Researcher: One phenylalanine, on a strand of the target, sits at the heart of this site, and much of the binder's nonpolar surface gathers around it. The target is ubiquitin-conjugating enzyme E2 C, which works with the anaphase-promoting complex to drive cells through mitosis. The binder is a nanobody.

Target sequence: MASQNRDPAAASVAAARKGAEPSRGAARGPVGKRLQQELMTLVMSGDKGISAFPESDNLFKWVGTIHGAAGTVYEDLRYKLSLEFPSGYPYNAPTVKFLTPCYHPNVDTQGNICLDILKNKWSALYDVRTILLSIQSLLGEPNTDSPLNTHAAELWKNPTAFKKYLQETYSKQVSSQDP

Starting binder sequence: QVQLVESGGGLVQAGGSLRLSCAVSGRTDGLAYMGWFRQAPGKEREFVAGIFWSSGSAYVADSAKGRFTISRDNAKNSVYLQMDSLKPEDTALYYCAAVFLRRTSSGTPYVDEVYWGQGTQVTVSS

Which residue is that, and what surrounds it at the start?

Modeller: It is the target's Phe53. In the starting model, the binder's Ala32, Tyr33, Phe52, Val99, Leu101 and Val111 all pack against it. Nearby, the binder's Asp62 forms a salt bridge with the target's Lys33. No lab measurement stands behind any of this: the structures are predicted, and each effect is called from a structure prediction model's own scoring of the interface. The starting binder is the first template.

Researcher: Begin in CDR3. How does Val111→Lys look for binding?

Modeller: Poor; binding is predicted to deteriorate, so the template stays. Val111 packs on the target's Ser51 and Phe53. Lys111 finds no steady partner on the target, although the neighbouring Asp112 gains a hydrogen bond to Ser51. A likely reason is that a charged chain is a poor substitute for a nonpolar one beside a phenylalanine.

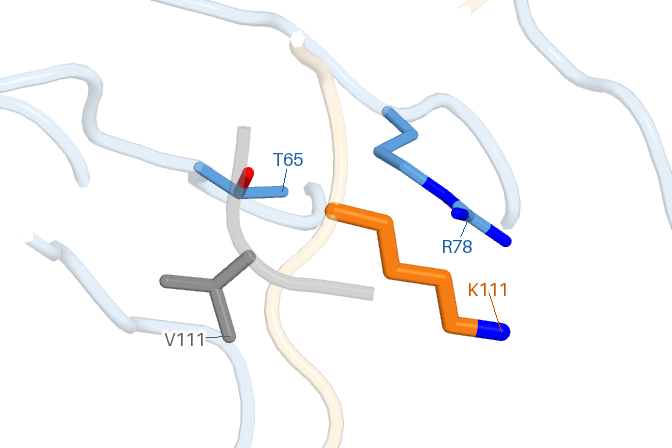
Val111→Lys, with the old side chain in gray, the new one in orange and the target's Thr65 and Arg78 in blue; the old binder is laid onto the new pose. The close-ups each come from a single predicted structure, whose polar contacts are dashed; the text counts only contacts that most of the models share.

Researcher: Does Tyr33→Arg + Arg102→Asn, one substitution in CDR1 and one in CDR3, render the binder less effective at binding the target?

Modeller: Yes, far less effective, by prediction, and the template is kept. In it, Tyr33 hydrogen-bonds to the target's Gln36 and packs on Met40 and Phe53, while Arg102 packs on Pro179. With both changed, the model no longer places the binder reliably, so the new contacts can't be read. Losing the aromatic ring at 33 may matter, but the pair isn't separated.

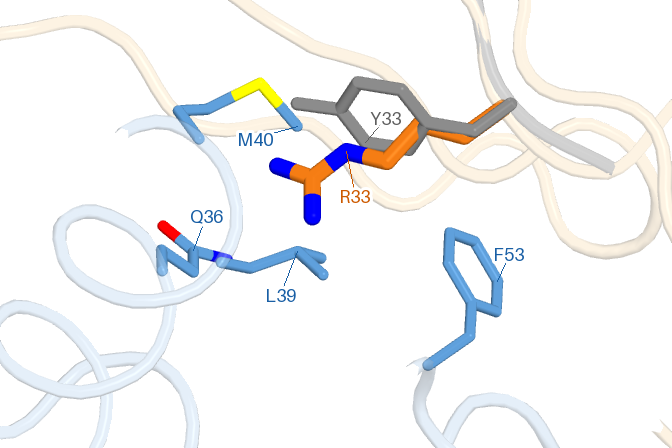
Tyr33→Arg beside the target's Gln36, Leu39, Met40 and Phe53.

Researcher: Classify the effect of Ser57→Phe + Tyr59→Trp, both in CDR2, on interface affinity: enhancing, neutral, or detrimental?

Modeller: Enhancing, and by a large predicted margin; this variant becomes the template. Ser57 hydrogen-bonds to the target's Arg24, whereas Phe57 packs on Ala27, Arg28 and Asp57. Tyr59 packs on Gln36 and Leu59; Trp59 packs on Arg28, Lys33 and Gln36. The larger aromatic surface along this helix probably helps, but the variant doesn't say which substitution contributes more.

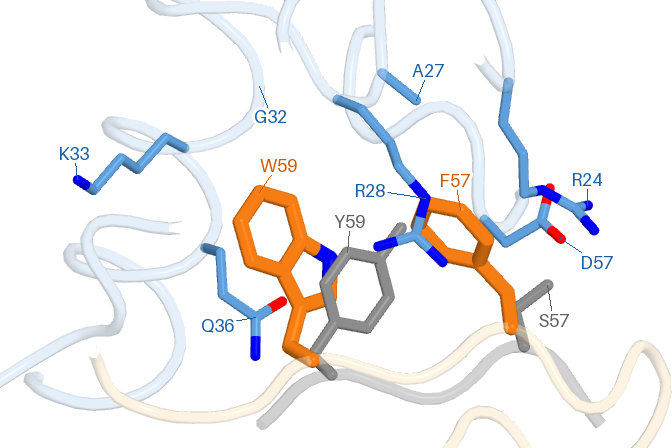
Ser57→Phe and Tyr59→Trp near the target's Arg24, Ala27, Arg28, Lys33, Gln36 and Asp57.

Researcher: Back to position 111, on the new template. How does Val111→Ser look for binding?

Modeller: Poor; the model expects binding to deteriorate badly, and the template stands. Val111 here packs on the target's Ser51, Ala52 and Phe53, and Ser111 keeps only a marginal touch on Ser51. Some CDR2 contacts go too: Phe52 and Phe57 leave the target's Asp57, and Ala58 loses its backbone hydrogen bond to Arg28. Serine is smaller and more polar, which probably leaves Phe53 less well covered.

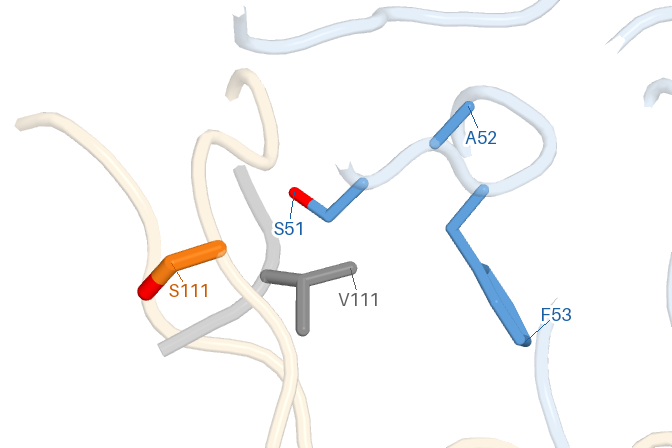
Val111→Ser beside the target's Ser51, Ala52 and Phe53.

Researcher: Does Phe52→Thr, in CDR2, render the binder less effective at binding the target?

Modeller: Yes, much less effective in the model, so this substitution is dropped. Phe52 packs on the target's Phe53, Pro54, Asp57 and Leu59. In the variant the binder takes up a different pose, with Thr52 against Glu21 instead. Threonine likely offers too little nonpolar surface to hold the original arrangement.

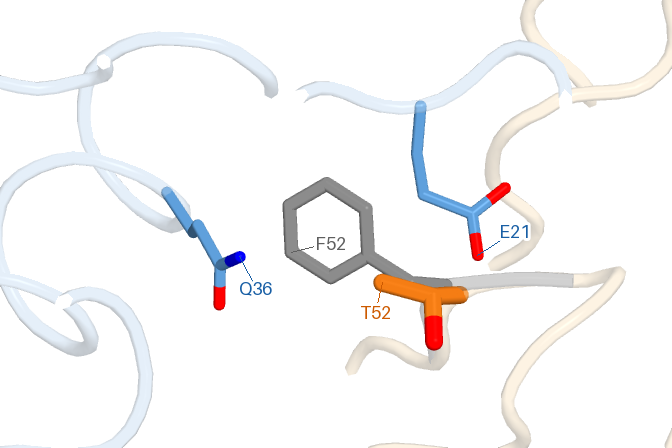
Phe52→Thr with the target's Glu21 and Gln36, the old binder laid onto the new pose.

Researcher: Classify the effect of Ala32→Tyr + Val99→Asn, in CDR1 and CDR3, on interface affinity: enhancing, neutral, or detrimental?

Modeller: Detrimental, strongly so by prediction; the template is unchanged. Ala32 and Val99 both pack on the target's Phe53. The variant yields no dependable placement, so where Tyr32 and Asn99 end up is unknown. One residue grows and the other turns polar, and either could be the trouble.

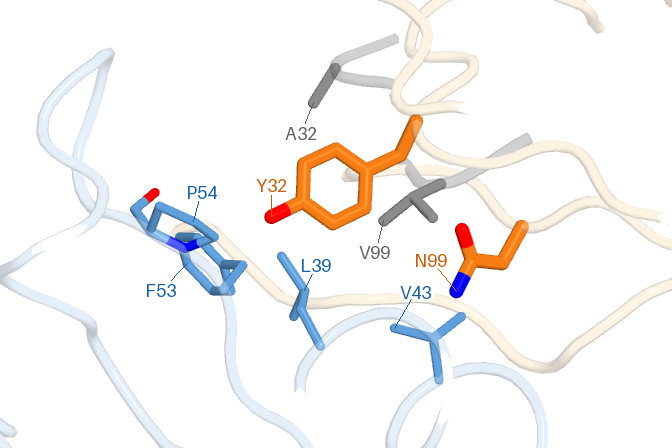
Ala32→Tyr and Val99→Asn around the target's Leu39, Val43, Phe53 and Pro54.

Researcher: How does Phe52→Arg + Phe57→Ser, both in CDR2, look for binding?

Modeller: Poor; a steep loss of binding is predicted, and the template holds. Phe52 covers the target's Phe53, Pro54, Asp57 and Leu59, while Phe57 covers Ala27, Arg28 and Asp57. The variant gives up both aromatic rings at once, and the model can't settle on a binding pose. That loss of nonpolar surface is the probable cause, with the two shares unknown.

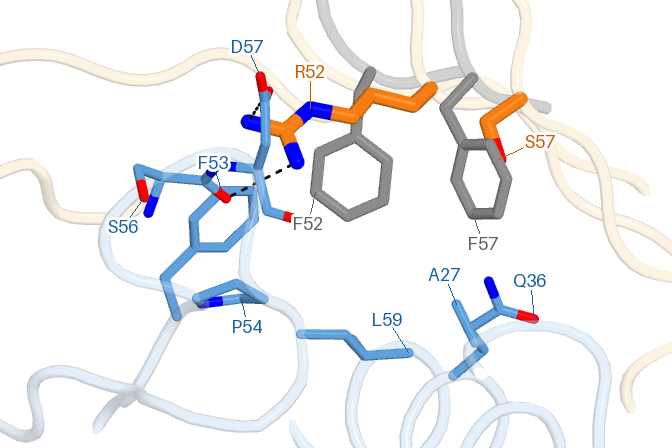
Phe52→Arg and Phe57→Ser near the target's Ala27, Gln36, Phe53, Pro54, Asp57 and Leu59.

Researcher: Does Val111→Tyr render the binder less effective at binding the target?

Modeller: Yes, far less effective, according to the model; valine stays in the template. Val111 has its packing on the target's Ser51, Ala52 and Phe53, and with Tyr111 the predicted pose becomes unreliable. Tyrosine is nonpolar enough to sit near a phenylalanine, but it is much bulkier than valine, so crowding is a reasonable guess.

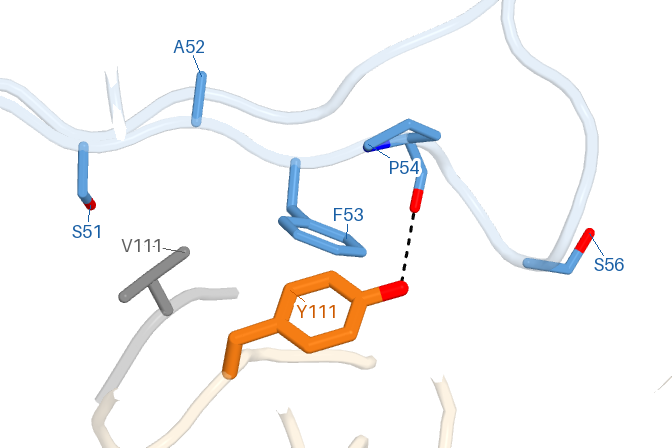
Val111→Tyr beside the target's Ser51, Ala52, Phe53 and Pro54.

Researcher: Classify the effect of Val111→Asp on interface affinity: enhancing, neutral, or detrimental?

Modeller: Detrimental, plainly, by prediction, and the template remains. Asp111 gives up Ser51, Ala52 and Phe53 on the target. In exchange its backbone hydrogen-bonds to Thr65, and its side chain packs on Thr65 and hydrogen-bonds to His67. Asp112 also gains a hydrogen bond to Ser51. These polar gains apparently don't repay the lost nonpolar contact with Phe53.

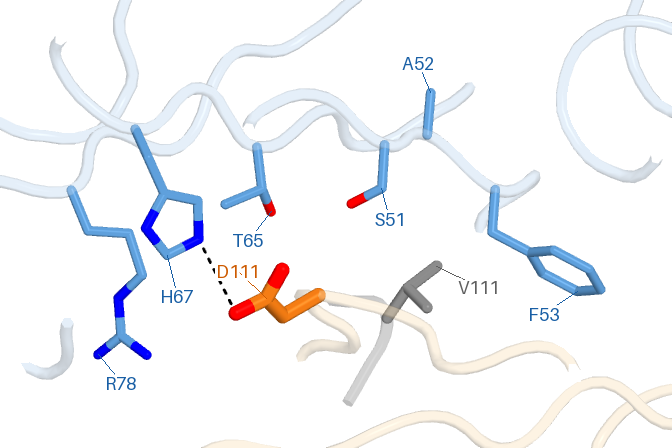
Val111→Asp with the target's Ser51, Ala52, Phe53, Thr65, His67 and Arg78.

Researcher: Elsewhere in CDR3, how does Thr108→Arg look for binding?

Modeller: Promising; binding is predicted to improve, and this variant is the new template. Thr108 packs only on the target's Val63. Arg108 keeps that contact, adds packing on Leu99 and forms a salt bridge with Glu55. A long, positively charged chain facing an acidic residue is the likely benefit.

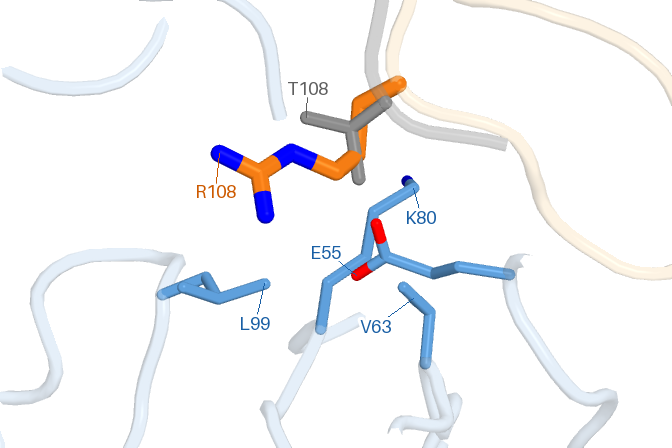
Thr108→Arg near the target's Glu55, Val63, Lys80 and Leu99.

Researcher: Does Phe52→Tyr + Ser55→Tyr, both in CDR2, render the binder less effective at binding the target?

Modeller: Yes, far less effective in the prediction, so neither substitution is carried forward. Tyr52 actually looks well connected: it hydrogen-bonds to the target's Gln36 and packs on Leu39, Phe53 and Leu59, where Phe52 packs on Phe53 and Asp57. Ser55 loses more, namely a backbone hydrogen bond to Arg24 and a side-chain one to Asp57, leaving Tyr55 merely packed on Asp57. Those losses may contribute, but the contacts don't fully explain so large a drop.

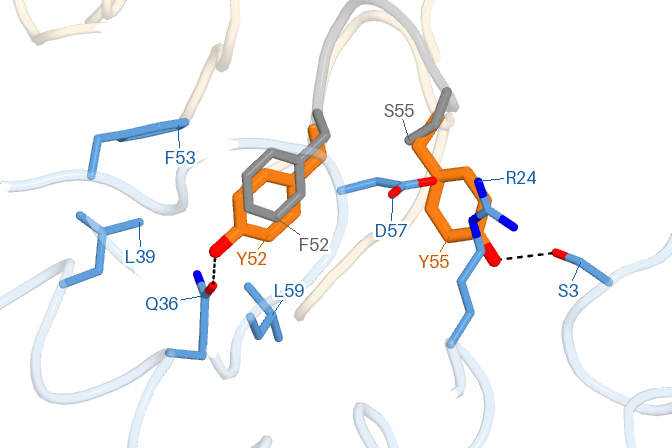
Phe52→Tyr and Ser55→Tyr around the target's Arg24, Gln36, Leu39, Phe53, Asp57 and Leu59.

Researcher: Classify the effect of Trp59→Tyr + Val111→Lys, in CDR2 and CDR3, on interface affinity: enhancing, neutral, or detrimental?

Modeller: Detrimental, and heavily, in the model's estimate; the template keeps both residues. Trp59 packs on the target's Arg28, Lys33 and Gln36, and Val111 on Ser51, Ala52 and Phe53. The variant has no trustworthy pose. Val111→Lys also scores worse alone on the starting binder, so it is a natural suspect, though this pair doesn't prove it.

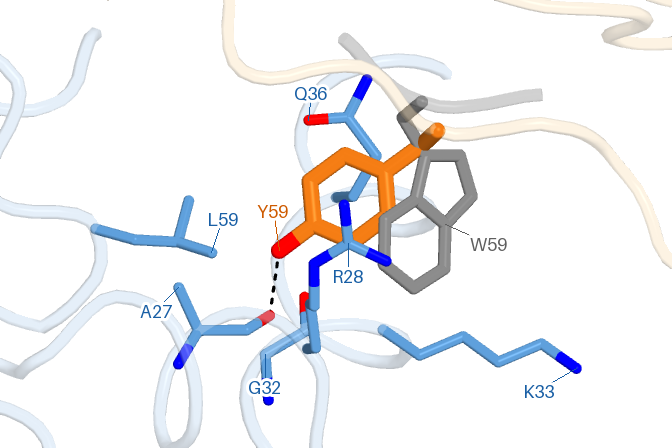
Trp59→Tyr, from the paired variant, near the target's Ala27, Arg28, Lys33, Gln36 and Leu59.

Researcher: How does Phe57→Tyr + Leu101→Phe, again in CDR2 and CDR3, look for binding?

Modeller: Poor; binding is predicted to fall sharply, and the template stays put. Phe57 packs on the target's Arg24, Ala27 and Arg28, and Leu101 on Phe53. Both substitutions are modest in character, yet the binder's placement becomes uncertain. The contacts don't reveal why, or which change is responsible.

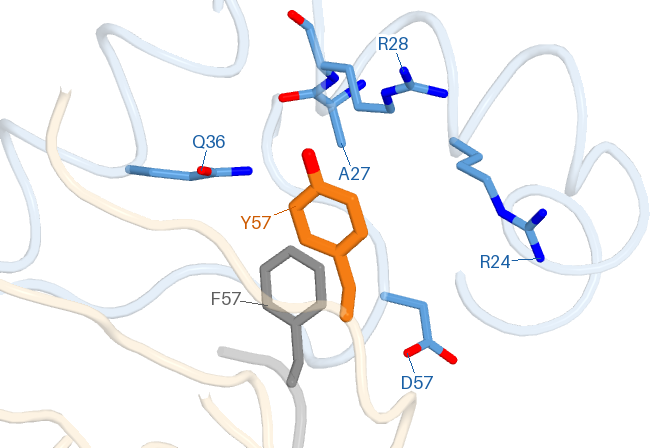
Phe57→Tyr, from the paired variant, beside the target's Arg24, Ala27, Arg28, Gln36 and Asp57.

Researcher: Does Pro109→Asp, next to Arg108 in CDR3, render the binder less effective at binding the target?

Modeller: No, more effective, by prediction, and the variant becomes the template. The residue's own contacts hardly explain it: proline and aspartate alike make only a faint touch on the target's Val63. The differences appear in CDR2, where Phe52 gains packing on Leu39 and Pro54, and Ser55 gains a backbone hydrogen bond to Asp57. How position 109 would cause that is unclear.

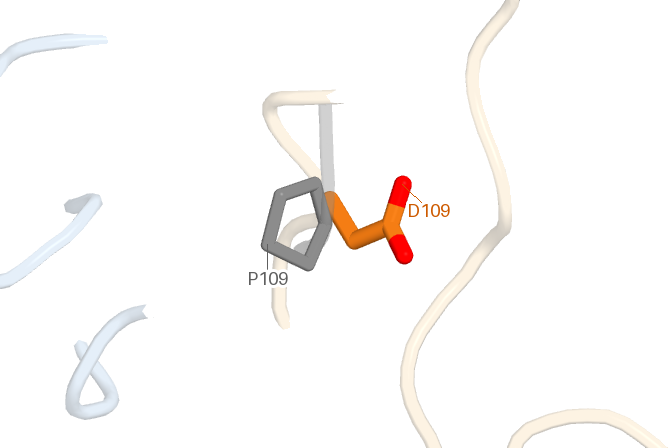
Pro109→Asp in close-up, with no target residue near enough to be drawn.

Researcher: Classify the effect of Arg108→Lys on interface affinity: enhancing, neutral, or detrimental?

Modeller: Neutral, as far as the model can tell, so the template keeps arginine. Lys108 retains the salt bridge with the target's Glu55, the packing on Glu55 and Leu99, and the backbone hydrogen bond to Lys80, and it also packs on Val63. Both residues sit near the like-charged Lys61. The shared positive charge probably accounts for the similar result.

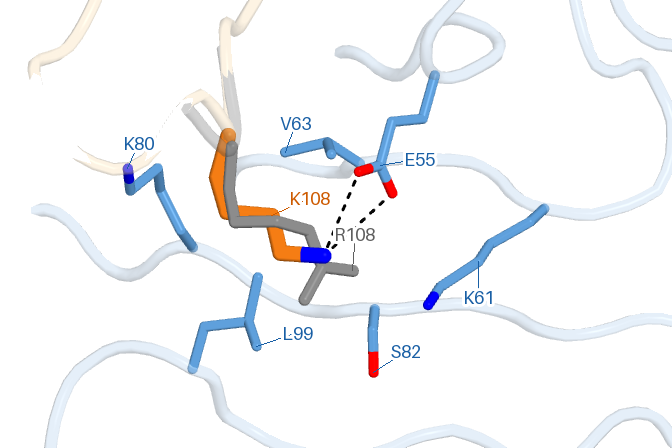
Arg108→Lys near the target's Glu55, Lys61, Val63, Lys80 and Leu99.

Researcher: How does Val99→Gly, in CDR3, look for binding?

Modeller: Poor; the model foresees a severe loss of binding, and the template is retained. Val99 packs on the target's Phe53. Glycine has no side chain to do so, and the predicted pose loses its reliability. The missing nonpolar contact is the likeliest reason.

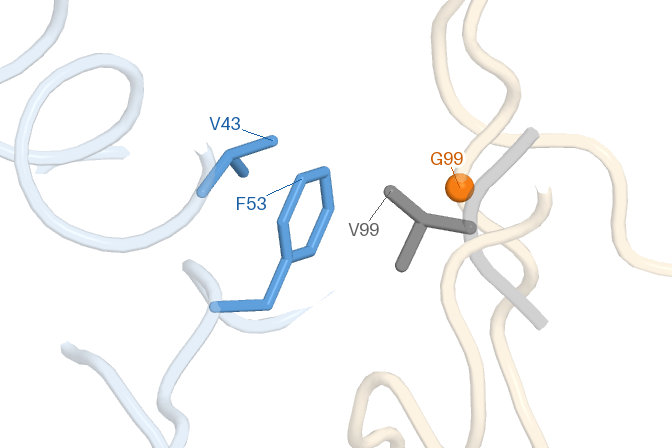
Val99→Gly beside the target's Val43 and Phe53.

Researcher: Does Trp59→Tyr, by itself, render the binder less effective at binding the target?

Modeller: No; it is predicted to be about equally effective, and the template keeps tryptophan. Trp59 packs on the target's Arg28, Lys33 and Gln36, while Tyr59 packs on Gln36 alone. The model evidently tolerates the smaller aromatic ring here despite the lost contacts.

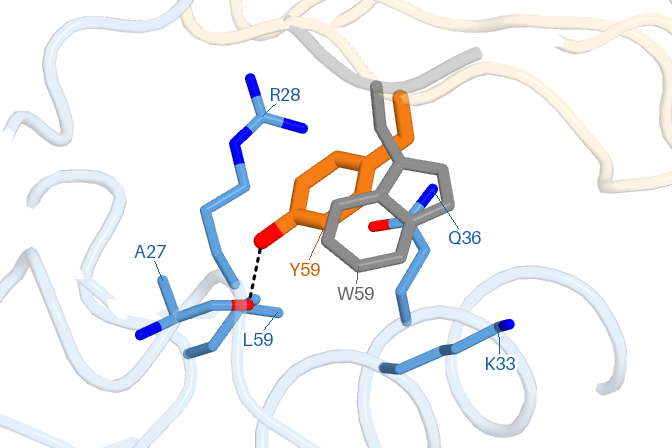
Trp59→Tyr near the target's Ala27, Arg28, Lys33, Gln36 and Leu59.

Researcher: Which binder stands as the best overall?

Modeller: The template set by Pro109→Asp, which combines Ser57→Phe, Tyr59→Trp, Thr108→Arg and Pro109→Asp. It is predicted to bind far better than the starting binder, with a confident pose. Whether it truly binds is unknown. Its sequence: QVQLVESGGGLVQAGGSLRLSCAVSGRTDGLAYMGWFRQAPGKEREFVAGIFWSSGFAWVADSAKGRFTISRDNAKNSVYLQMDSLKPEDTALYYCAAVFLRRTSSGRDYVDEVYWGQGTQVTVSS

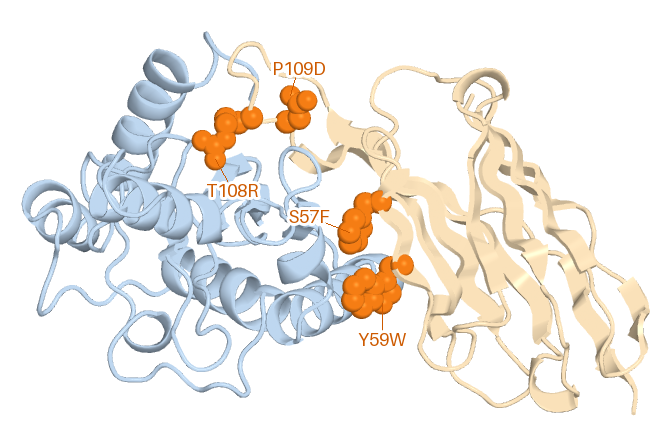
The whole final complex, with the target in pale blue, the binder in pale orange and the side chains that differ from the start as orange spheres.

Researcher: So what does this target want from a binder?

Modeller: Above all, the predictions favor a close nonpolar cover over the target's Phe53. At position 111 that means valine: lysine, serine, aspartate and tyrosine all score worse, so charge, polarity and bulk are best avoided there. Position 99 also favors valine, since glycine alone is very costly. Position 52 favors phenylalanine; threonine fails alone, while arginine and tyrosine fail only in pairs, so their own effects remain open.

Along the helix bearing the target's Arg24, Ala27 and Arg28, the predictions favor an aromatic residue at 57. Phenylalanine arrives there together with Trp59, but tryptophan and tyrosine score alike at 59 in the final template, which hints that Phe57 brings much of that gain. At 108, facing the target's Glu55, a long positive side chain is favored, and arginine or lysine serves. Aspartate at 109 is favored too, without a clear contact to explain it.

Tyr33, Ala32, Ser55 and Leu101 also touch the target, but they change only alongside other residues. Keeping them is the cautious reading, not a demonstrated need.